A glutamate on a loop of the target, a DUF1795 domain-containing protein from Bacillaceae, drew hydrogen bonds from three separate loops of the starting antibody Fv. Nearby, a helix and several strands surrounded one of the antibody's phenylalanines.

Target: MLDEVDRTNFNVLVESLPEEMTLDEYISLATSNTGFEYLSNENYTVDGQEWNEVVSLNHQEGTKLNQRTFMIGTDVYIFSYASLPENYDKHIEVFESITDSVAIQ

Starting antibody: VH: EVQLVESGGGLVQPGGSLRLSCAASGFGFFDNSMHWVRQAPGKGLEWVGALYSSGTEEYNSNLKSRFTISRDTSKNTVYLQMNSLRAEDTAVYYCARAVWWGFFYLLVYWGQGTLVTVSS VL: DIQMTQSPSSLSASVGDRVTITCRASESIEHSVSWYQQKPGKAPKLLIYNALFRRSGVPSRFSGSGSGTDFTLTISSLQPEDFATYYCKQDYSDPATFGQGTKVEIK

The two are predicted to dock like this:
Amino acid sequence: MLDEVDRTNFNVLVESLPEEMTLDEYISLATSNTGFEYLSNENYTVDGQEWNEVVSLNHQEGTKLNQRTFMIGTDVYIFSYASLPENYDKHIEVFESITDSVAIQ
Amino acid sequence: EVQLVESGGGLVQPGGSLRLSCAASGFGFFDNSMHWVRQAPGKGLEWVGALYSSGTEEYNSNLKSRFTISRDTSKNTVYLQMNSLRAEDTAVYYCARAVWWGFFYLLVYWGQGTLVTVSS
Amino acid sequence: DIQMTQSPSSLSASVGDRVTITCRASESIEHSVSWYQQKPGKAPKLLIYNALFRRSGVPSRFSGSGSGTDFTLTISSLQPEDFATYYCKQDYSDPATFGQGTKVEIK
Repeated sequence: MLDEVDRTNFNVLVESLPEEMTLDEYISLATSNTGFEYLSNENYTVDGQEWNEVVSLNHQEGTKLNQRTFMIGTDVYIFSYASLPENYDKHIEVFESITDSVAIQ
Repeated sequence: EVQLVESGGGLVQPGGSLRLSCAASGFGFFDNSMHWVRQAPGKGLEWVGALYSSGTEEYNSNLKSRFTISRDTSKNTVYLQMNSLRAEDTAVYYCARAVWWGFFYLLVYWGQGTLVTVSS
Repeated sequence: DIQMTQSPSSLSASVGDRVTITCRASESIEHSVSWYQQKPGKAPKLLIYNALFRRSGVPSRFSGSGSGTDFTLTISSLQPEDFATYYCKQDYSDPATFGQGTKVEIK
């Protein structure tokens, strides 16, 4: 599948929240006790939909992450990209292209 | 589909040693962080330890001197080496794979467990 | 080590009942609690994580609440497949620790 030393991974998750919260409130909650070093945290917009992007280092696992998140009602959609730091740039544009192409009505 | 299969359980005498294996298959290779959790008969779950993809090891402090986790990356297999076994080590041993579940690194995938019995 | 104390250790309930299980941490662990369901002879299954969030595929009758030291798992309308043992687990500090379990039995 992939090179044995290339640990790059993508996934997507949908979380159902017990109550409505803003994207900023969710991101604050979700990032508050991860133990990660956060390199950036920025909101942005694609086709009228607000997203958040966080970039972080997980020192325990030795990985670099990019996570892009949006919400519809109480559903949270989280797209995660993780790699070794030295491999981060190899596939990040694919991840960005995929998440930028998500169609939301 | 991620699958985890433990093996190597069995009957062993007190003071003996046993090596358990956890073979993983499926996708999610960057999540090579594997945990061991055990459950004595009729008792609750007890965390044994973990081997993270960085190579960092963590153990339940009561077991650290006797138990070691290692891996063979070519076989996608993690091992639990148990030495100086005691009757209290009798348990079903589960391996579990931690994955990113949203922003959280959680024990989502579990094997079926392998029984270790330590008795004369 | 952070101790996790579950209450009750067992309960009997009927299908359709609302069931509440509590878990108390010996020190503040913010939201770092997960809940697992285990049926006899089976591996635990993750239900709830970070105190509040339901794993994909888990029925909506399961919910989690709490923060700090006091946490609750609620089953709003108990179903036959929900008779099992439930465990809370903290991930706040090493070593990870489980509660002693709550067995939910049919009345």

All structures and outcomes here were computed, and none was tested by experiment. Numbering runs sequentially along each chain, not by an antibody scheme. Antibody residues are marked heavy-chain or light-chain, and unmarked ones belong to the target. The starting antibody served as the first lead.

The first step put serine in place of heavy-chain Thr56, glycine in place of light-chain Leu52 and tyrosine in place of light-chain Phe53. The threonine had grazed Gln60, the leucine had grazed Pro18 and Leu29, and the phenylalanine had rested on Glu15, Leu17, Tyr26 and Leu29. Together, the replacements severely compromised predicted affinity. No reliable pose emerged, leaving the cause open.

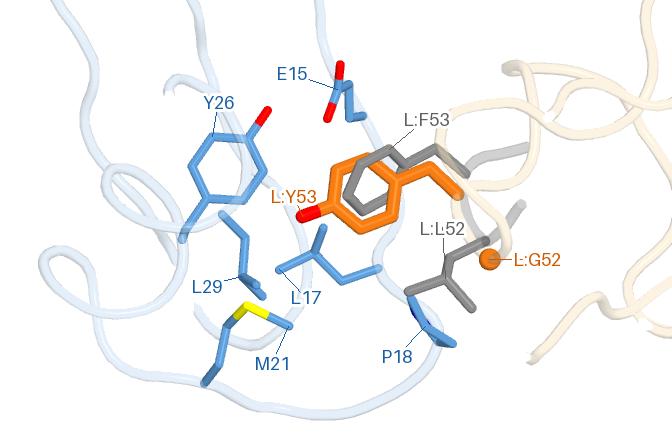
Light-chain Tyr53 and Gly52 near Glu15, Leu17 and Leu29, with old side chains gray, new ones orange and the target blue. Only one of the repeated predictions is pictured each time, with dashes for its possible hydrogen bonds; only those that persist from model to model count as bonds in the text.

Next came threonine, methionine and lysine in place of heavy-chain Ser53, Ser54 and Phe104. The serines had hydrogen-bonded to Glu61 and the Gln60 backbone, respectively, while the phenylalanine lay against Ala30. The triple replacement lowered predicted affinity. Threonine still bonded to Glu61 and lysine reached the Ser32 backbone, but methionine, now against Gly62, lacked the hydroxyl that had held Gln60, a plausible cost.

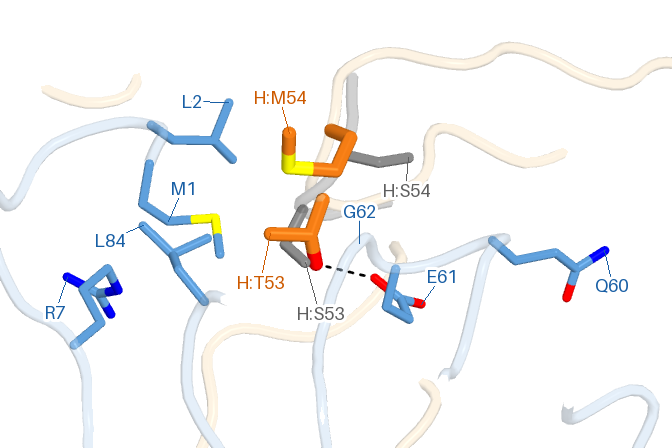
Heavy-chain Met54 and Thr53 beside Gln60, Glu61 and Gly62.

The third step placed tryptophan and asparagine at heavy-chain Gly102 and Phe103. The glycine backbone had bonded to Gln67, and the ring had filled a pocket lined by Tyr26, Ile27, Ala30, Thr31, Val54, Gln67 and Ile78. With both changes, the modelled complex was far less stable. It had no dependable pose; tryptophan may have crowded the site, and asparagine was probably too small and polar for the pocket.

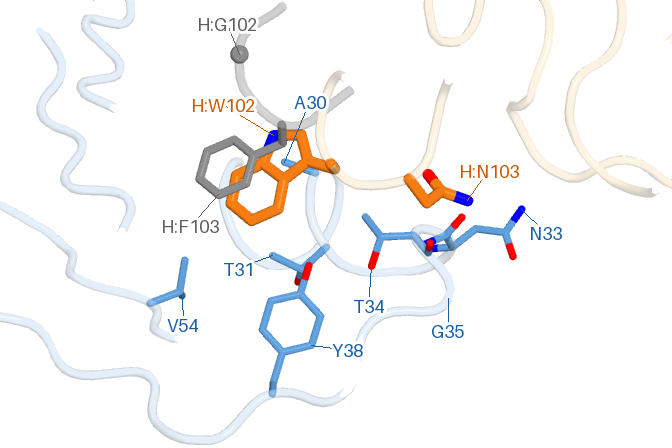
Heavy-chain Asn103 and Trp102, overlaid on the earlier pose near Ala30, Thr31 and Val54.

Tyrosine in place of heavy-chain Phe30, serine in place of heavy-chain Tyr105 and glutamate in place of light-chain Phe53 followed. The old residues had touched Asn9, Glu61 and the Leu17 patch, respectively. Placed in the current lead, these shifted predicted binding very unfavorably. No convincing pose was found, though a new carboxylate beside Glu15 could have been repelled.

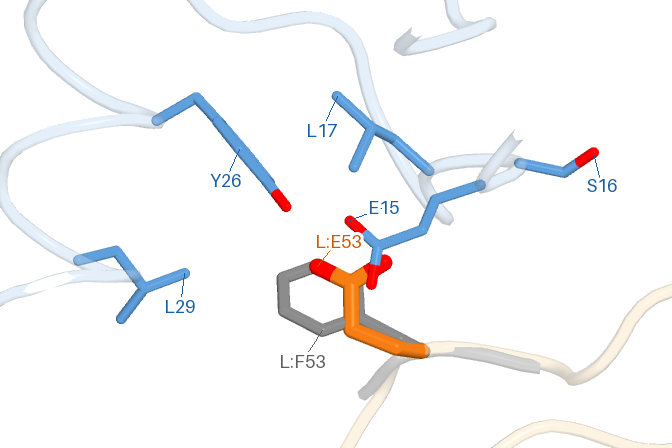
Light-chain Glu53, overlaid on the earlier pose near Glu15, Leu17 and Leu29.

The fifth step installed tyrosine, lysine and tryptophan in place of light-chain Phe53, Arg54 and Tyr92. The first had covered the Leu17 patch, the second had no steady partner, and the third had leaned on Asn33. For predicted binding, the set was harmful. Tryptophan kept Asn33 and lysine stayed unengaged, but tyrosine traded Tyr26 and Leu29 for Pro18, perhaps weakening the hydrophobic contact.

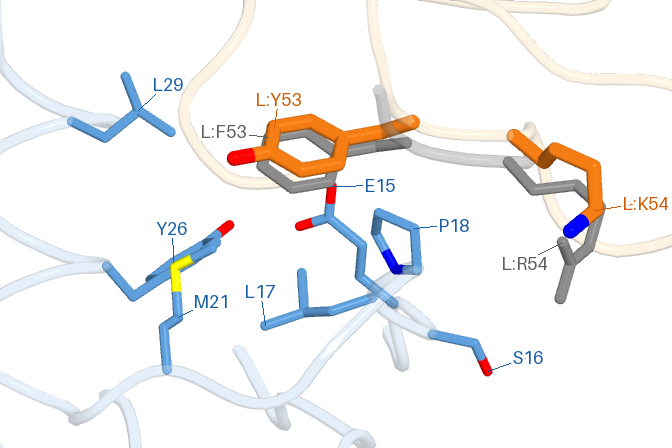
Light-chain Tyr53 and Lys54 near Glu15, Leu17 and Pro18.

Isoleucines then replaced heavy-chain Phe30 and Phe103, and leucine replaced heavy-chain Phe104. Those rings had met Asn9, the pocket and Ala30. With these introduced, binding was expected to weaken sharply. The pose was uncertain, but hydrophobicity alone was apparently insufficient, and a branched side chain may have fitted the pocket poorly.

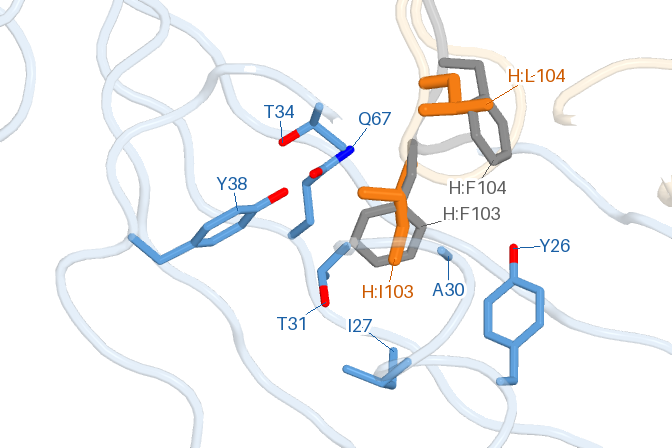
Heavy-chain Ile103 and Leu104 near Tyr26, Ile27 and Ala30.

The seventh step put phenylalanine in place of heavy-chain Tyr52, which had lain against Gln60 and Glu61, and glycine in place of heavy-chain Ser53, a hydrogen-bond partner of Glu61. The pair gave improved predicted affinity and was carried forward. Phenylalanine retained Gln60, and glycine kept only a backbone bond to Glu61. Fewer contacts do not explain a gain, although glycine may have eased the loop's conformation.

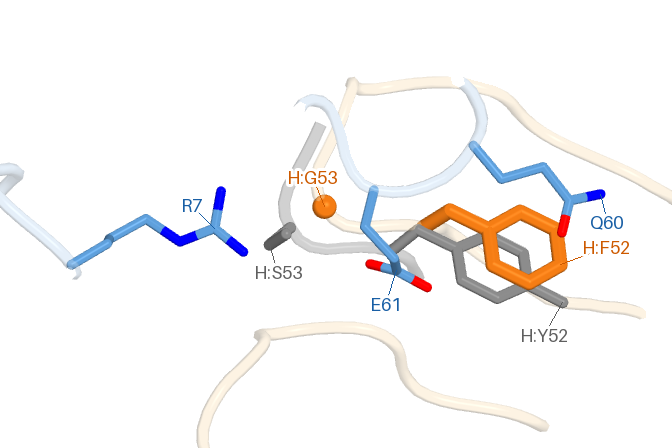
Heavy-chain Gly53 and Phe52 beside Gln60 and Glu61.

Isoleucine in place of heavy-chain Phe52 came with leucine and arginine in place of light-chain Phe53 and Tyr92. The rings had rested on Gln60, the Leu17 patch and Asn33. This combination greatly compromised computed affinity. The antibody shifted, isoleucine moved to Glu61, both light-chain newcomers merely brushed the target, and heavy-chain Ser54 lost its bonds to Gln60. The flat rings had probably helped seat the antibody.

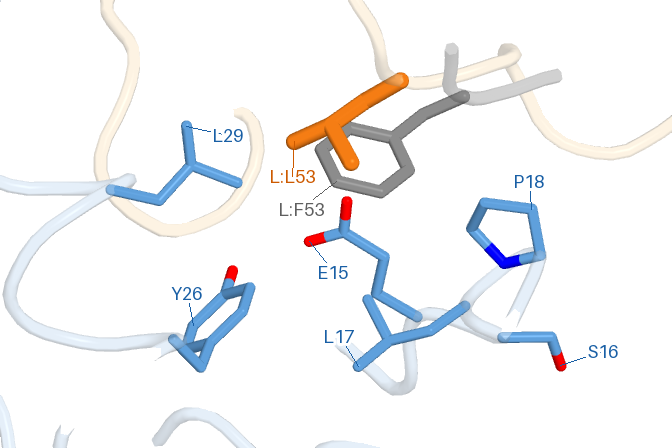
Light-chain Leu53 near Glu15, Leu17 and Leu29.

The ninth step brought isoleucine, leucine and tyrosine in place of heavy-chain Thr56, Trp100 and Phe103. In the current lead, the threonine had no steady contact, the tryptophan skimmed Asn11 and the phenylalanine occupied the pocket. Once the antibody acquired them, the complex was predicted to be more stable, and this became the current lead. Isoleucine met Gln60, leucine met Leu65, and tyrosine preserved the pocket contacts while bonding to Thr69. Its hydroxyl likely suited that polar spot, though any of the three could have contributed.

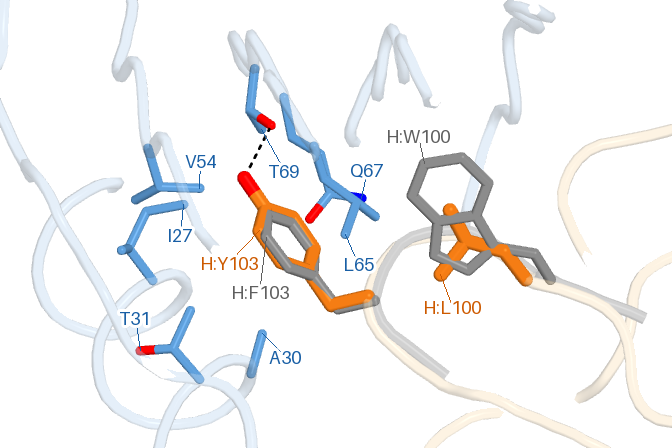
Heavy-chain Tyr103 and Leu100 among Ile27, Leu65, Gln67 and Thr69.

Serine, glutamine and glycine were then tried in place of heavy-chain Phe29, Ser33 and Ser54. The phenylalanine had grazed Asn9, the first serine had bonded to Glu61, and the second to the backbone from His59 to Glu61. In the current lead, they shifted predicted binding unfavorably. The new serine brushed Glu4, glutamine still bonded to Glu61, and glycine kept only a backbone link to Gln60. The thinner hydrogen-bond network was a likely cause.

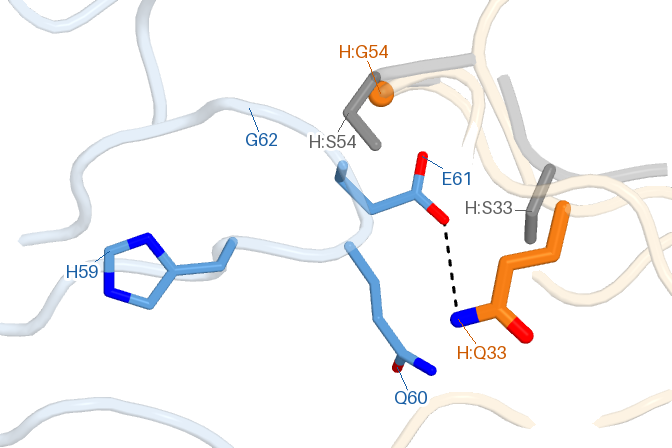
Heavy-chain Gly54 and Gln33 beside His59, Gln60 and Glu61.

The eleventh step used leucine in place of heavy-chain Phe30 and arginines in place of heavy-chain Gly102 and light-chain Asn50. The old residues had touched Asn9 and Ala82, Gln67, and, faintly, Leu29. For modelled binding, this was very harmful. The pose moved, leucine only skimmed Asn9, and the light-chain arginine bonded to the Leu29 and Ser32 backbones. The heavy-chain arginine took over Tyr26 and Thr69, apparently displacing heavy-chain Tyr103.

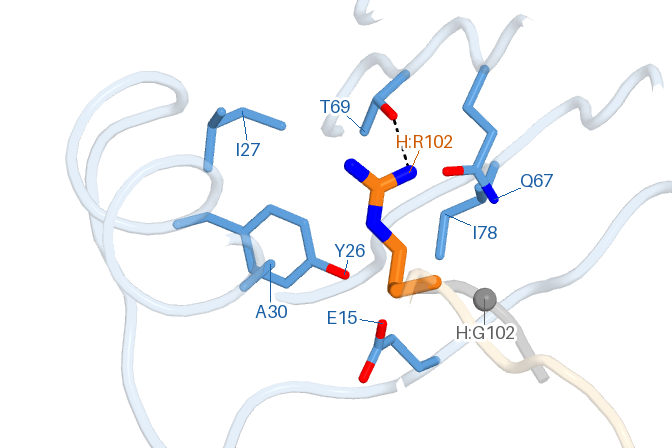
Heavy-chain Arg102 among Tyr26, Thr69 and Ile78.

Glutamine and methionine in place of heavy-chain Gly102 and Phe104 accompanied phenylalanine in place of light-chain Asn50. These positions had contacted Gln67, Ala30 and, lightly, Leu29. With all three introduced, binding was predicted to weaken greatly. No trustworthy pose resulted, again suggesting little room for a large side chain at the glycine.

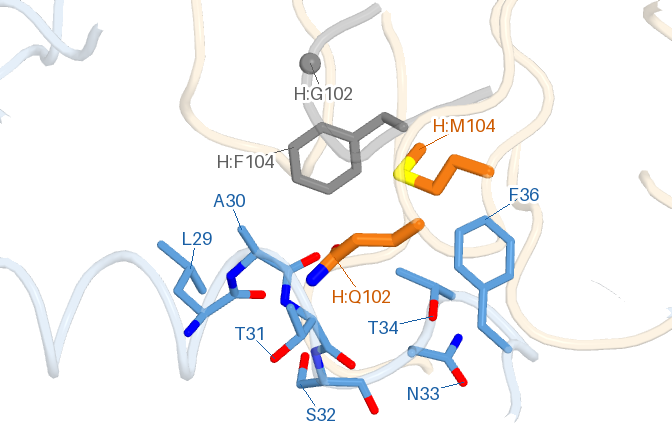
Heavy-chain Gln102 and Met104, overlaid on the earlier pose near Ala30, Thr31 and Thr34.

The thirteenth step put asparagine and alanine in place of heavy-chain Phe52 and Gly53, partners of Gln60 and Glu61, and tryptophan in place of light-chain Phe53 on the Leu17 patch. The resulting predicted affinity was badly compromised. Asparagine bonded to the Gln60 backbone, alanine kept the Glu61 bond and tryptophan reached Ala30. However, the antibody shifted and heavy-chain Ser54 lost bonds to His59 and Gln60, which may have outweighed the additions.

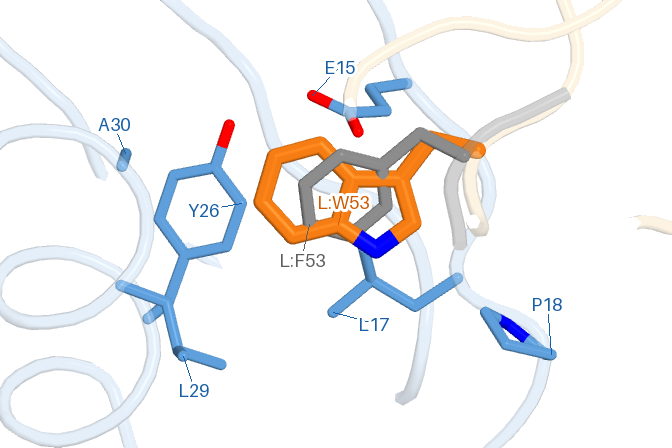
Light-chain Trp53 near Leu17, Tyr26 and Ala30.

Threonine then stood in place of heavy-chain Gly28, and serines in place of heavy-chain Phe30 and Asp31. The glycine had no steady partner, the ring had lain on Asn9 and Ala82, and the aspartate had grazed Glu61. These replacements left predicted affinity about the same, and the current lead stayed. The new residues at most brushed Arg7 or Glu61, suggesting that this edge contributed little.

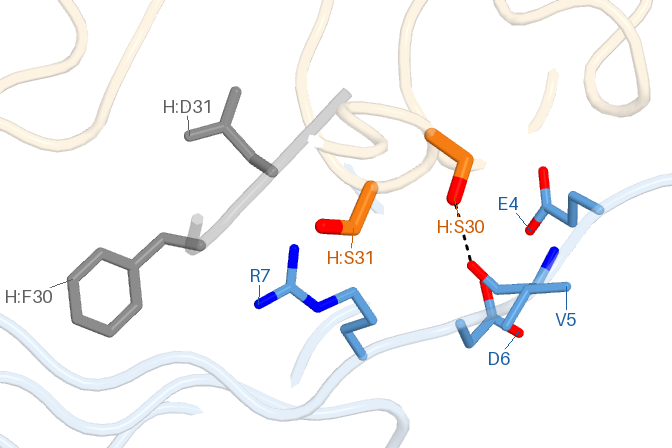
Heavy-chain Ser30 and Ser31 near Glu4 and Arg7, with the old antibody overlaid on the new pose.

The fifteenth step placed leucine and lysine at heavy-chain Ile56 and Tyr103, and glycine at light-chain Ser32. The originals had engaged Gln60, the pocket and Asn33. With these changes, the computed complex was much less stable. No credible pose was obtained; burying a charge in a largely hydrophobic pocket would probably have been costly.

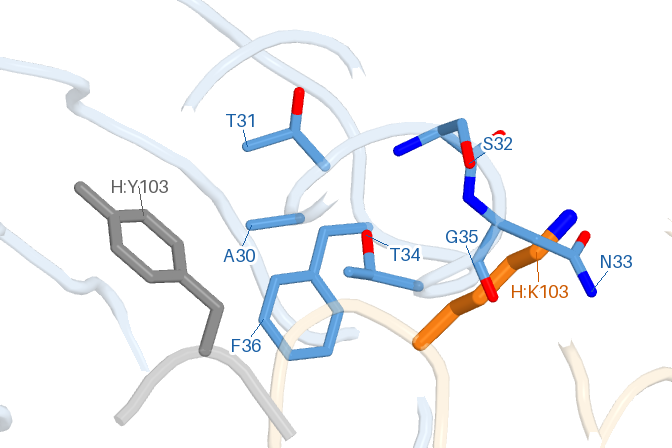
Heavy-chain Lys103, overlaid on the earlier pose near Ala30, Thr31 and Thr34.

Serine and tyrosine were next put in place of light-chain Leu52 and Phe53. The leucine had skimmed Pro18 and Leu29, and the ring had covered the Leu17 patch. In the current lead, the pair shifted predicted binding strongly for the worse. The pose changed and neither newcomer held a steady contact, perhaps because two added hydroxyls suited this greasy surface poorly.

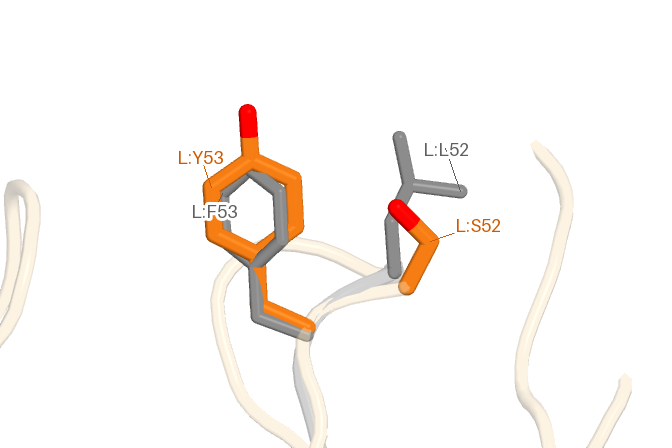
Light-chain Tyr53 and Ser52, with the old antibody overlaid on the new pose and no target residue near enough to draw.

The seventeenth step put serine, glutamate and histidine in place of heavy-chain Phe30, Trp101 and Phe104, which had rested on Asn9 and Ala82, on Leu13, and on Ala30. For predicted binding, the set was beneficial, and it was kept. Serine and glutamate only grazed Arg7 and Leu13, while histidine bonded to the Ala30 backbone and light-chain Glu30 gained a bond to Ser32. These polar links may have offset lost packing on Leu65 and Val54, but no replacement could be credited alone.

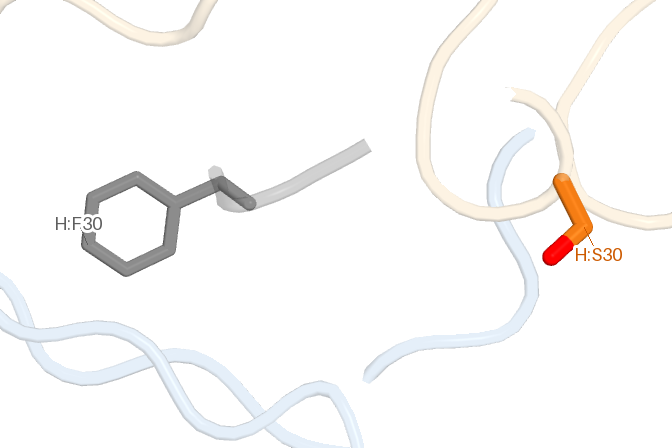
Heavy-chain Ser30, with the old antibody overlaid on the new pose and no target residue near enough to draw.

That design was the best overall, with a confidently modelled interface and far better predicted binding than the start. It carried heavy-chain Ser30, Phe52, Gly53, Ile56, Leu100, Glu101, Tyr103 and His104, and an unchanged light chain.

Final antibody: VH: EVQLVESGGGLVQPGGSLRLSCAASGFGFSDNSMHWVRQAPGKGLEWVGALFGSGIEEYNSNLKSRFTISRDTSKNTVYLQMNSLRAEDTAVYYCARAVLEGYHYLLVYWGQGTLVTVSS VL: DIQMTQSPSSLSASVGDRVTITCRASESIEHSVSWYQQKPGKAPKLLIYNALFRRSGVPSRFSGSGSGTDFTLTISSLQPEDFATYYCKQDYSDPATFGQGTKVEIK

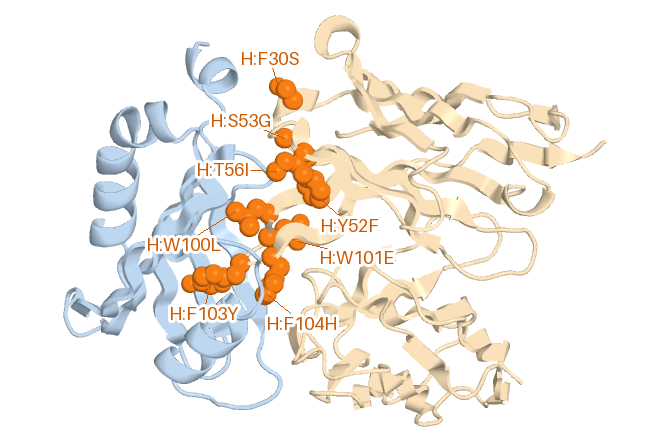
The final complex, with the target pale blue, the antibody pale orange and the changed side chains as orange spheres.

The predictions favored an aromatic ring at heavy-chain position 103, ideally a tyrosine reaching Thr69, beside heavy-chain Gly102 with its backbone bonded to Gln67. Against the His59 to Glu61 loop, they favored heavy-chain Phe52 for packing and small heavy-chain residues for hydrogen bonding: Ser33, Gly53 and Ser54. Light-chain Phe53 suited the Leu17 patch, and every variant replacing it fared worse. Heavy-chain positions 30, 101 and 104 accepted polar residues, with histidine at the last able to bond to the Ala30 backbone. Although replacements were always tested in groups, the predictions argued against bulk at heavy-chain position 102, nonaromatic residues in the pocket, and loss of the heavy-chain Ser54 hydroxyl.